# Mutating a minibinder against CheD

This site poses a mixed chemical problem: exposed backbone needs hydrogen-bond partners, hydrophobic side chains need cover, and charged groups lie close by. The target is the probable chemoreceptor glutamine deamidase CheD from unclassified Desulfobacteraceae, and the binder has 64 residues. All structures and binding outcomes here are computed, and none is measured.

Target sequence: MRESVKGKHKHIIIEPGEYSASDNNAILSTILGSCVAVCLYDPIRKVIGMNHIMISRYRQDEDQDICKIKGGEVGFCAMDLLIDDMLKKGAGRSNLLAKAFGGASLFKPYDECFISYCVGEENVRFVQDYLKKHSIRMVAHDLGGESGRRIRFCSDDFSVMVKKIHKTSGSKLICRDNTCWNKICENP

Starting binder: SEFRRILRRVERLRERGEAEVEADEDEEGNILLVHVKRNGIQFTILIRYKKVNDEWELIRAVPV

Predicted starting complex, target first:
């Protein structure tokens, strides 16, 4: 997890499997493909937090003790660990609201549904089920789809800025378009 | 180099319709997002790389 200070904000880059909460002026950011980030906030106590959820139970790690090995690194514990960190920083459990992003799946599901496992869809389902089970309202989202995303979660107004990442063909390696960021405040 | 081997593997996957690639750049260097479909599984790998002494070098490759 990398931190820097830029202007009045602490900038925190959340890597896959990580999480962080802040009660100060902060911007939390990550890059998402098939993984999902949950942006939690308490608008009353002014605490935010973000994780980068990576469910790997089936394909990359068949050991169910992933949570025991590395806290926050695996999807099953990612929500509990983030919430605990936010409560320690003064958030109220009943005040928490969520915004969720990621879960890209570029290939058509019907080619995969008979014999396959879609990581993006599994991550999305896990987050949706968790939030419902724990009575945390998801007030905005940008989930699924066919694009990777960069996101920035700002403590000032609890907004999430989303930049969709563009496909390239061959060895074209750079997209220079600083105007691609979109603000995500709330979805009905 | 390891980066070139990874790129050749990514290109072979793309030729078979098993990968799609997105590209970006930030203060830490260049980024490829490689969306992979193999053996019925779909997932995404982030590849960070940069130029060091006129050679492209891999910084890291991680699922995202």
């Amino acid at each position: 997890m990398r931190e820097s200070v830029k202007g009045k904000h602490k900038h925190i880059i959340i890597e896959p499997g990580e999480y962080s909460a802040s009660d100060n002026n902060a911007i939390l950011s990550t890059i998402l493909g098939s993984c999902v980030a949950v942006c939690l906030y308490d608008p009353i106590r002014k605490v935010i937090g973000m994780n980068h959820i990576m469910i790997s139970r089936y394909r990359q790690d068949e050991d169910q003790d992933i949570c025991k090995i590395k806290g926050g690194e695996v999807g099953f514990c990612a929500m509990d660990l983030l919430i605990d960190d936010m409560l320690k920083k003064g958030a109220g459990r009943s005040n928490l609201l969520a915004k969720a992003f990621g879960g890209a799946s570029l290939f058509k599901p019907y080619d995969e549904c008979f014999i396959s496992y879609c990581v993006g869809e599994e991550n999305v389902r896990f987050v949706q089920d968790y939030l419902k089970k724990h009575s945390i309202r998801m007030v905005a989202h940008d989930l699924g789809g066919e694009s990777g995303r960069r996101i920035r979660f700002c403590s000032d107004d609890f907004s999430v800025m989303v930049k969709k990442i563009h496909k390239t063909s061959g060895s074209k390696l750079i997209c220079r378009d600083n105007t691609c960021w979109n603000k995500i405040c709330e979805n009905p | 180099s390891e980066f070139r081997r990874i790129l050749r593997r990514v290109e072979r996957l793309r030729e078979r319709g098993e990968a799609e690639v997105e590209a970006d750049e930030d203060e830490e260097g260049n980024i490829l997002l490689v969306h992979v479909k193999r053996n019925g599984i779909q997932f995404t790998i982030l590849i960070r790389y940069k130029k060091v002494n006129d050679e492209w070098e891999l910084i890291r490759a991680v699922p995202v």

Each step mutates the baseline, the best binder so far, which changes only when a variant beats it.

## Step 1: Gln42 to Ile

Is Gln42 to Ile a predicted upgrade or downgrade for binding? An upgrade, and it becomes the baseline.

On the binder's third strand, Gln42 rests against target Phe107 and hydrogen-bonds to its backbone. Isoleucine trades those contacts for packing against target Ser116 and Cys118, keeping the backbone bonds to Tyr117 and Val119. A branched, nonpolar side chain that favors strands plausibly suits this spot.

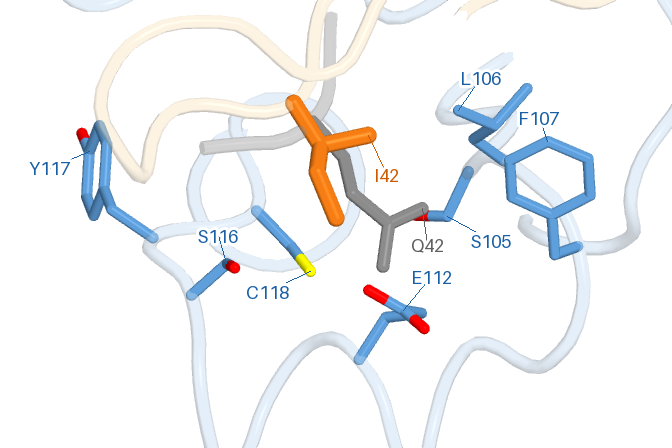
Gln42 to Ile near target Phe107, Ser116 and Cys118, with the old side chain gray, the new one orange and target residues blue. Here and below, any dashes link polar atoms that lie close in one sampled model; the text goes by what most predictions agree on, which may be fewer bonds.

## Step 2: Asp24 to Ser, Glu25 to Gln, Glu28 to Gln

In what direction, if any, do these mutations move predicted binding? Downward.

First-strand Asp24 forms salt bridges with target Arg150 and Lys163, whereas serine only packs against Ile165. Loop residue 28 exchanges its salt bridge with target Arg2 for a hydrogen bond and packing. Position 25 stays marginal. Removing three negative charges near basic residues probably accounts for the loss.

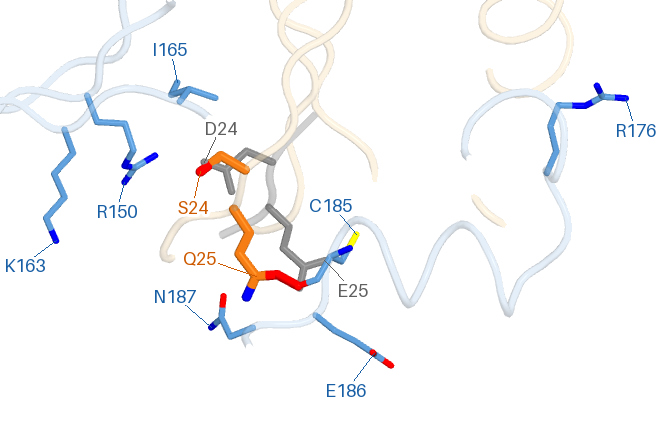
Asp24 to Ser and Glu25 to Gln near target Arg150, Lys163 and Ile165.

## Step 3: His35 to Phe, Ile42 to Phe, Tyr49 to Phe

Do these phenylalanines undermine the baseline's predicted binding? Yes, they do.

Second-strand position 35 extends its contact from target Leu106 to Gly33, Ala104 and Ser105. Phe42 adds target Phe107 and Glu112, while position 49 still has no lasting partner. Binder Leu33, however, loses target Ile31 and Gly148, so the rings may displace neighboring packing.

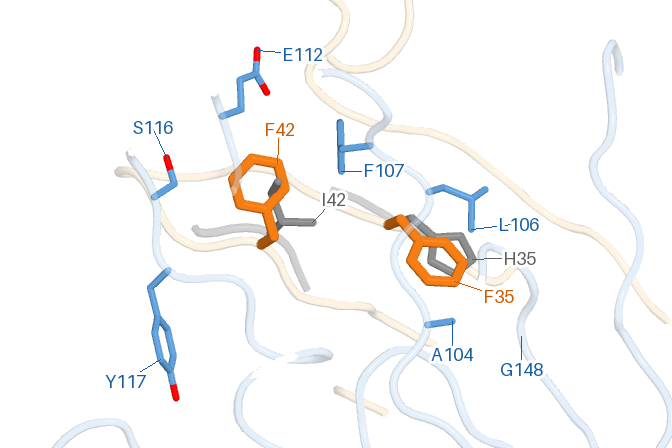
Ile42 to Phe and His35 to Phe near target Ala104, Leu106, Phe107 and Glu112.

## Step 4: Glu25 to Arg, Leu33 to Val, Ile42 to Phe

Are these mutations worth making? Probably not; binding is predicted to fall.

Second-strand Leu33 nestles against target Ile31, Gly148 and Ile165, but the shorter valine only grazes the two isoleucines. Phe42 reaches target Phe107, Pro109 and Glu112, and Arg25 stays peripheral. Either the lost packing or the bulkier ring could be responsible.

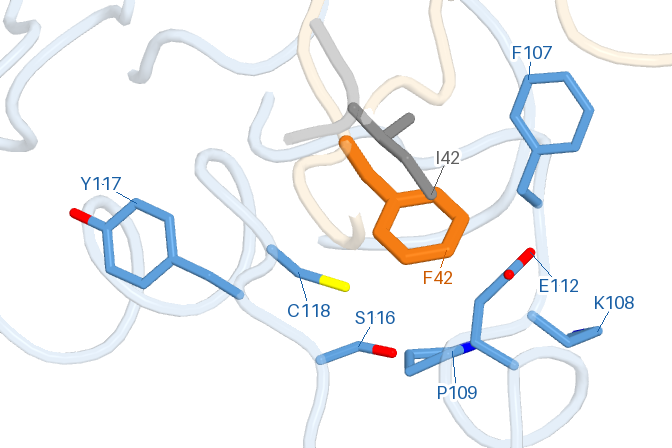
Ile42 to Phe near target Phe107, Pro109 and Glu112.

## Step 5: Arg14 to Asn

Does Arg14 to Asn leave predicted binding better or worse? Neither; it looks about equal, so the baseline stays.

From the binder's helix, Arg14 hydrogen-bonds to the backbone of target Gly170 and leans on Leu173. The shorter asparagine keeps neither contact, suggesting that they contribute little.

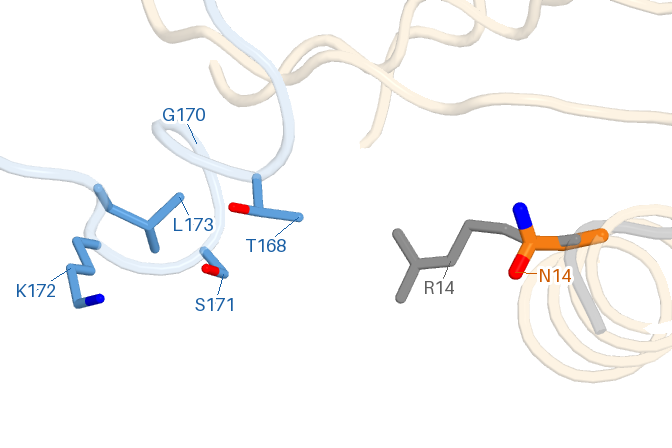
Arg14 to Asn near target Gly170 and Leu173.

## Step 6: Asp24 to Glu, Ile42 to Leu, Arg60 to His

Is this variant an upgrade or a downgrade in modelled binding? A downgrade.

Glu24 keeps the bridge to target Arg150 and touches Ile165, but loses Lys163. On the fourth strand, His60 removes a like-charge encounter with target Arg2 but also the salt bridge to Glu15. Leu42 swaps target Ser116 for Phe107 and Ile115. The two missing bridges offer a plausible explanation.

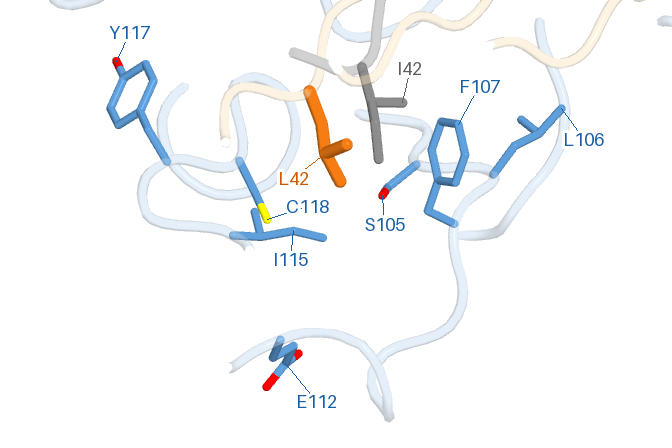
Ile42 to Leu near target Phe107, Ile115 and Cys118.

## Step 7: Glu25 to Ala, Leu32 to Ile, Leu33 to Ile

Which way, if any, do these mutations move predicted binding? Neither way; it stays put, as does the baseline.

On the second strand, binder Ile32 finds target Trp181, where leucine has no steady partner. Ile33 only brushes the patch that leucine packs against, and Ala25 remains marginal. Gains and losses may cancel, or each may be small.

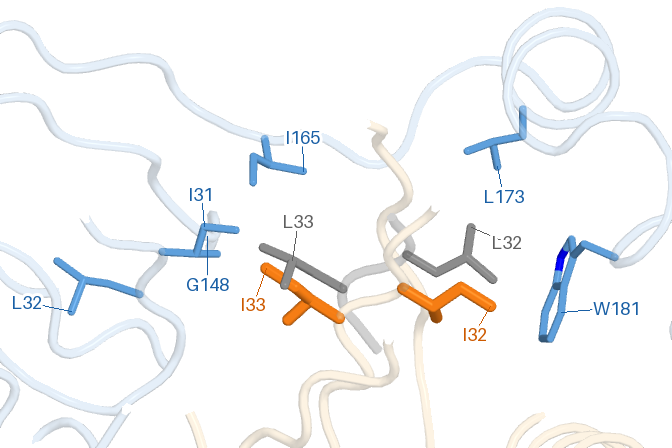
Leu33 to Ile and Leu32 to Ile near target Ile31, Ile165 and Trp181.

## Step 8: Tyr49 to Gln

Does Tyr49 to Gln undermine the baseline in the prediction? Yes, expected binding drops.

Third-strand Tyr49 has no consistent target contact, while glutamine touches target Trp181. Binder Val64 loses a backbone bond to target Ser34. The local contacts do not explain the drop; tyrosine might support the binder's own fold.

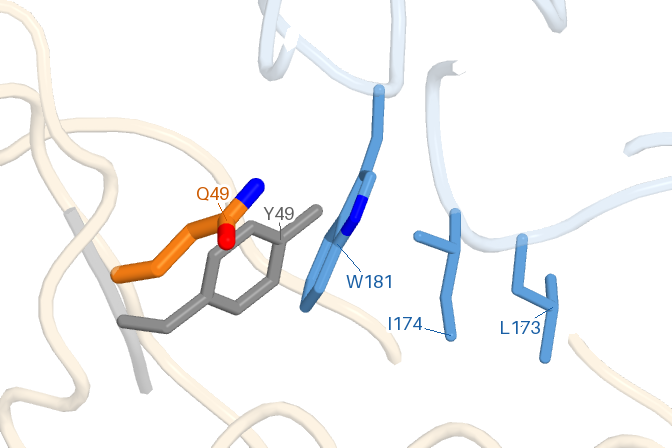
Tyr49 to Gln near target Leu173, Ile174 and Trp181.

## Step 9: Ile42 to Glu

Is Ile42 to Glu worth trying? Probably not; a large fall in binding is predicted.

Glutamate hydrogen-bonds to target Ser105 and the backbones of Leu106 and Phe107, but abandons the packing on Ser116 and Cys118. Salt bridges to target Lys163 and Lys6 also disappear. The new bonds probably cannot repay the cost of stripping water from a charge in this partly hydrophobic spot.

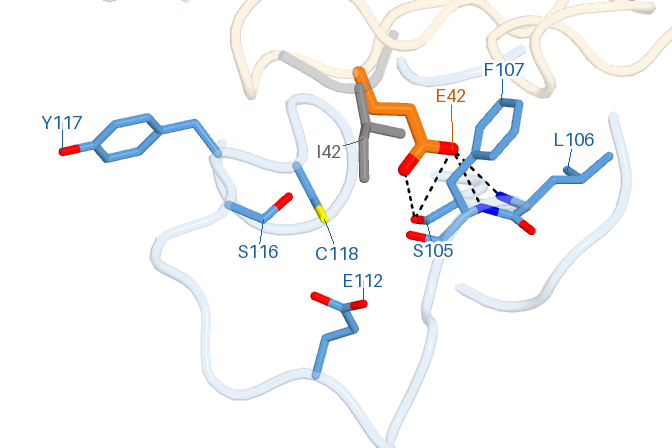
Ile42 to Glu near target Ser105, Leu106 and Phe107.

## Step 10: Glu25 to Trp, Glu28 to Trp, Gly40 to Ser

Do these mutations leave computed binding better or worse? Worse.

Trp25 reaches target Arg176 and bonds to Arg150 through its backbone. Trp28 packs against target Ile13, sacrificing the Arg2 salt bridge. In the loop before the third strand, Ser40 touches target Tyr117 but loses glycine's backbone bond to it. The added packing seems a poor exchange for these polar links.

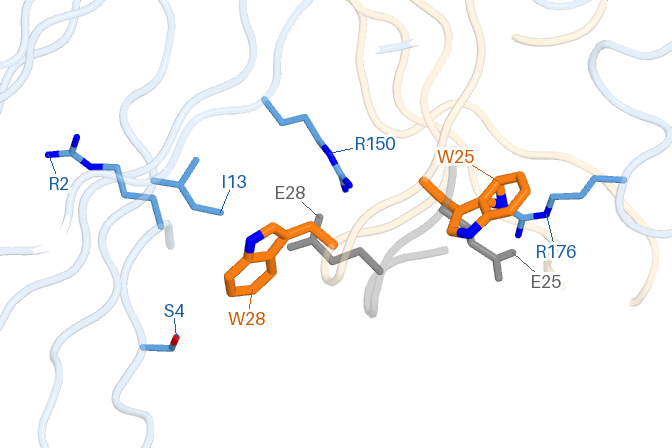
Glu28 to Trp and Glu25 to Trp near target Arg2, Ile13, Arg150 and Arg176.

## Step 11: Asp26 to Asn, Glu27 to Gln, Lys37 to Pro

Is this variant a predicted upgrade or downgrade? A severe downgrade, with no reliable placement on the target.

In the baseline, loop residues Asp26 and Glu27 pair with target Arg150 and Lys6, and second-strand Lys37 pairs with target Glu112. The mutations remove all three charges. Proline also lacks a backbone NH and may disrupt the strand.

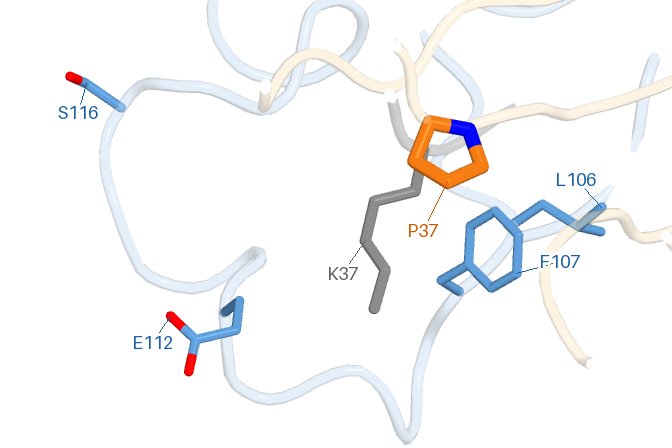
Lys37 to Pro near target Phe107 and Glu112.

## Step 12: Glu27 to Asp, Ile31 to His, Ile42 to Met

In what direction does expected binding move with these mutations? Sharply downward.

Asp27 retains the bridge to target Lys6. Second-strand His31 packs against the target's Ile31, previously just grazed, and Met42 adds target Phe107. Yet the binder shifts, losing the contacts from its Asp26 and Ile41 to target Arg150 and Tyr117. Which mutation moves it is unclear.

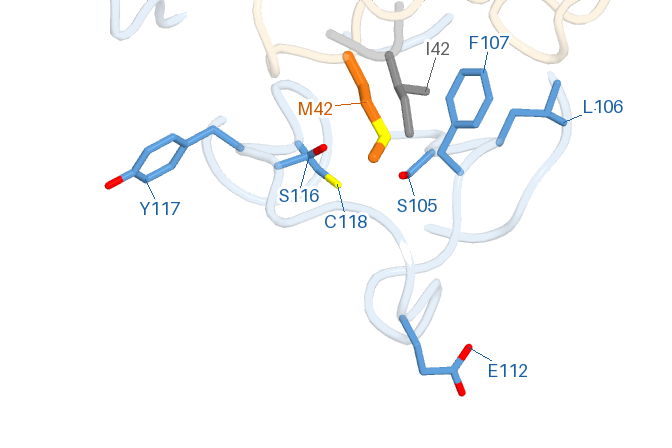
Ile42 to Met near target Phe107, Ser116 and Cys118.

## Step 13: Asn30 to Leu, Gly40 to Trp, Ile42 to Phe

Do these mutations undermine predicted binding? Yes, severely.

Second-strand position 30 stays out of steady contact. Trp40 adds packing on target Ile115 and Ser116, and Phe42 adds Phe107 and Glu112, with both keeping their backbone bonds. These contacts do not explain the fall, though replacing glycine may strain the loop.

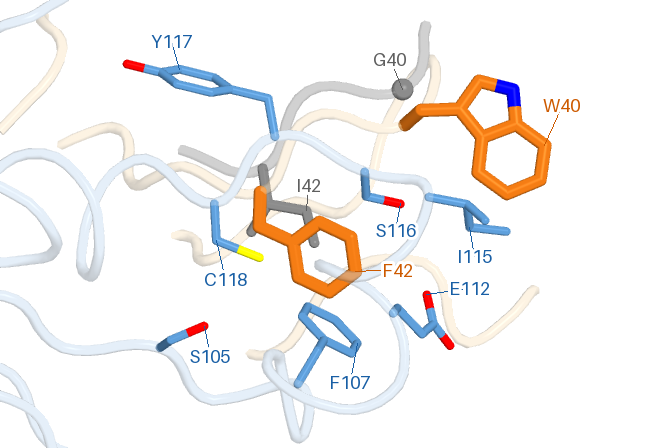
Ile42 to Phe and Gly40 to Trp near target Phe107, Glu112, Ile115 and Ser116.

## Step 14: Ala19 to Asp, Glu22 to Trp, Phe43 to Leu

Are these mutations worthwhile? Probably not; predicted binding plunges, and the binder's position becomes uncertain.

In the baseline, first-strand Glu22 fits against target Ser147 and residues 165 to 167, hydrogen-bonding to the backbone of Gly148. Tryptophan may be too bulky there. Position 19 also places a charge near target Phe107, and position 43 loses the ring that covers target Val119, so the cause remains open.

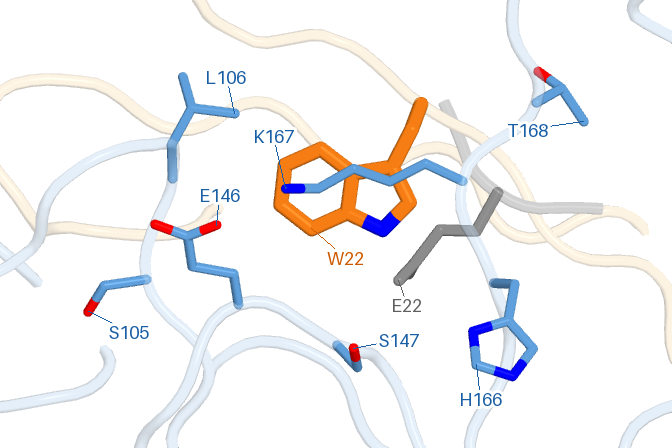
Glu22 to Trp, overlaid on the baseline pose, near target Ser147, His166 and Lys167.

## Step 15: Glu25 to Trp

Does Glu25 to Trp alone leave modelled binding better or worse? Far worse, with no dependable binding arrangement.

First-strand Glu25 only skims target Arg150, so lost contacts explain little. The large ring may fit poorly, although it keeps a defined pose alongside the other mutations of step 10.

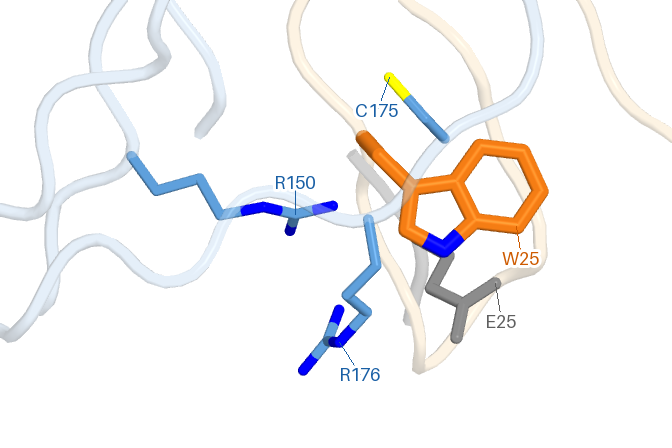
Glu25 to Trp, overlaid on the baseline pose, near target Arg150, Cys175 and Arg176.

## Step 16: Glu22 to Asp, Phe43 to Glu, Tyr49 to Ile

Is this combination an upgrade or a downgrade for predicted binding? A large downgrade.

The shorter Asp22 keeps only target Lys167 and loses the bond to Gly148. Glu43 puts a charge against hydrophobic target Val119, while position 49 still lacks a steady partner. The binder shifts and loses its bridge to target Lys163. Both the reduced reach and the misplaced charge could contribute.

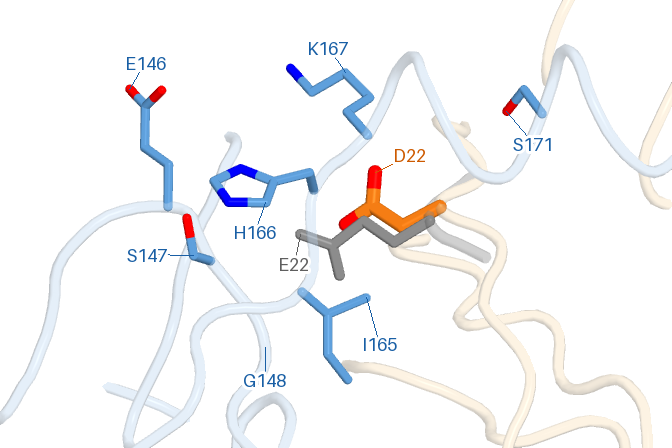
Glu22 to Asp near target Ser147, Gly148, Ile165 and Lys167.

## Step 17: Ala23 to Gln, Glu25 to Arg, Leu32 to Phe

Which way do these mutations move computed binding? Upward, and all three enter the baseline.

First-strand Gln23 turns glancing contacts into a backbone bond with target His166 and packing on Thr168. Phe32 reaches target Leu173, where leucine has no steady contact, and Arg25 stays peripheral. Firmer strand pairing and hydrophobic cover may both help, but neither is tested alone.

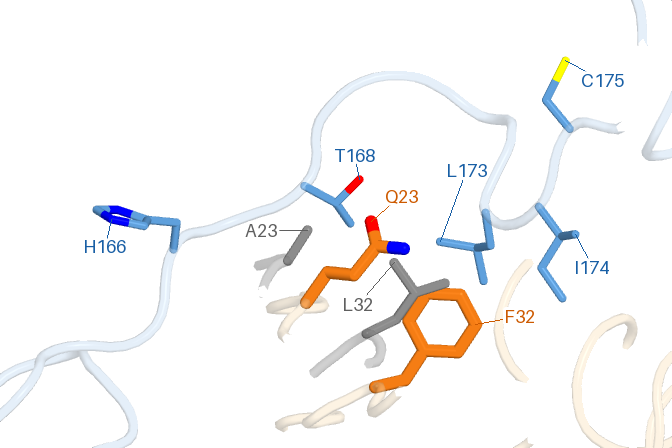
Ala23 to Gln and Leu32 to Phe near target His166, Thr168 and Leu173.

## Step 18: Glu20 to Arg, Arg25 to Lys, Phe32 to Lys

Do these mutations undermine the baseline's predicted binding? No, they build on it and are kept.

First-strand Glu20 touches target Leu106 and forms a salt bridge with Lys167. Arginine gives up that bridge but hydrogen-bonds to the backbones of target Ser105, Leu106 and Glu146, packing against the last two. Lys25 remains marginal, while Lys32 and the binder's helix lose hold of target Leu173. Arginine's long reach and multiple hydrogen-bond donors may explain the gain, though this mutation is not isolated.

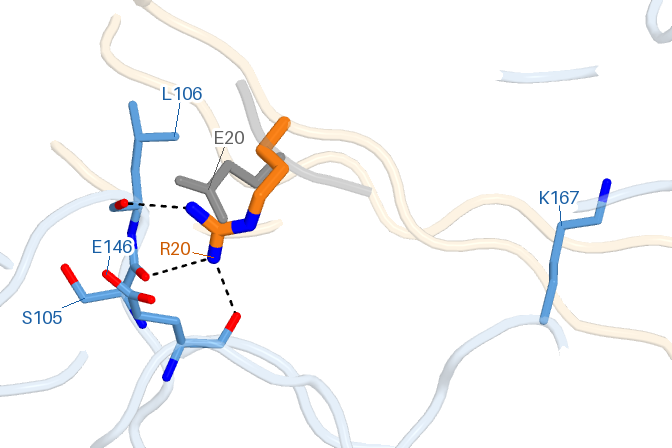
Glu20 to Arg near target Ser105, Leu106, Glu146 and Lys167.

## The resulting design

The best design comes from step 18 and carries Glu20 to Arg, Ala23 to Gln, Glu25 to Lys, Leu32 to Lys and Gln42 to Ile. Its interface is confidently modelled, and its predicted binding is far better than the starting binder's.

Final binder: SEFRRILRRVERLRERGEARVEQDKDEEGNIKLVHVKRNGIIFTILIRYKKVNDEWELIRAVPV

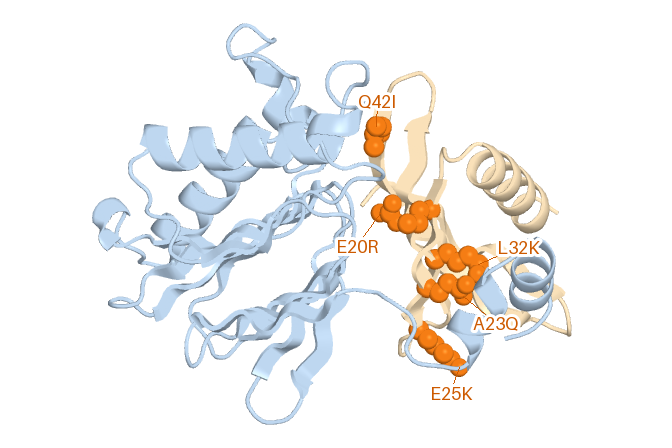
The final complex, with the target pale blue, the binder pale orange and side chains that differ from the start as orange spheres.

## What this target wants from a binder

The predictions favor backbone pairing supported by well-fitted nonpolar side chains. Binder residues 40 and 42 bond to the target's backbone at Tyr117 and Val119, and residues 44 and 64 bond around target Ser34. Isoleucine at 42 has the clearest support as a single mutation. Nearby, the best design keeps flexible Gly40 and covers target Val119 with Phe43, while Leu33 packs between target Ile31 and Ile165.

They also favor a distinct charge pattern, although that evidence comes mostly from combined mutations. Acidic binder residues 24, 26, 27 and 28 meet target Arg150, Lys6 and Arg2, while binder Lys37 and Arg60 meet target Glu112 and Glu15. Long polar side chains, binder Arg20 and Glu22, reach the target's backbone.

The predictions argue against glutamate at 42, tryptophan at 25 and glutamine at 49. More tentatively, they discourage neutralizing the acidic stretch, replacing Gly40 or Glu22, and putting proline in a strand. Extra contacts alone are a poor guide, since several variants gain them while predicted binding falls.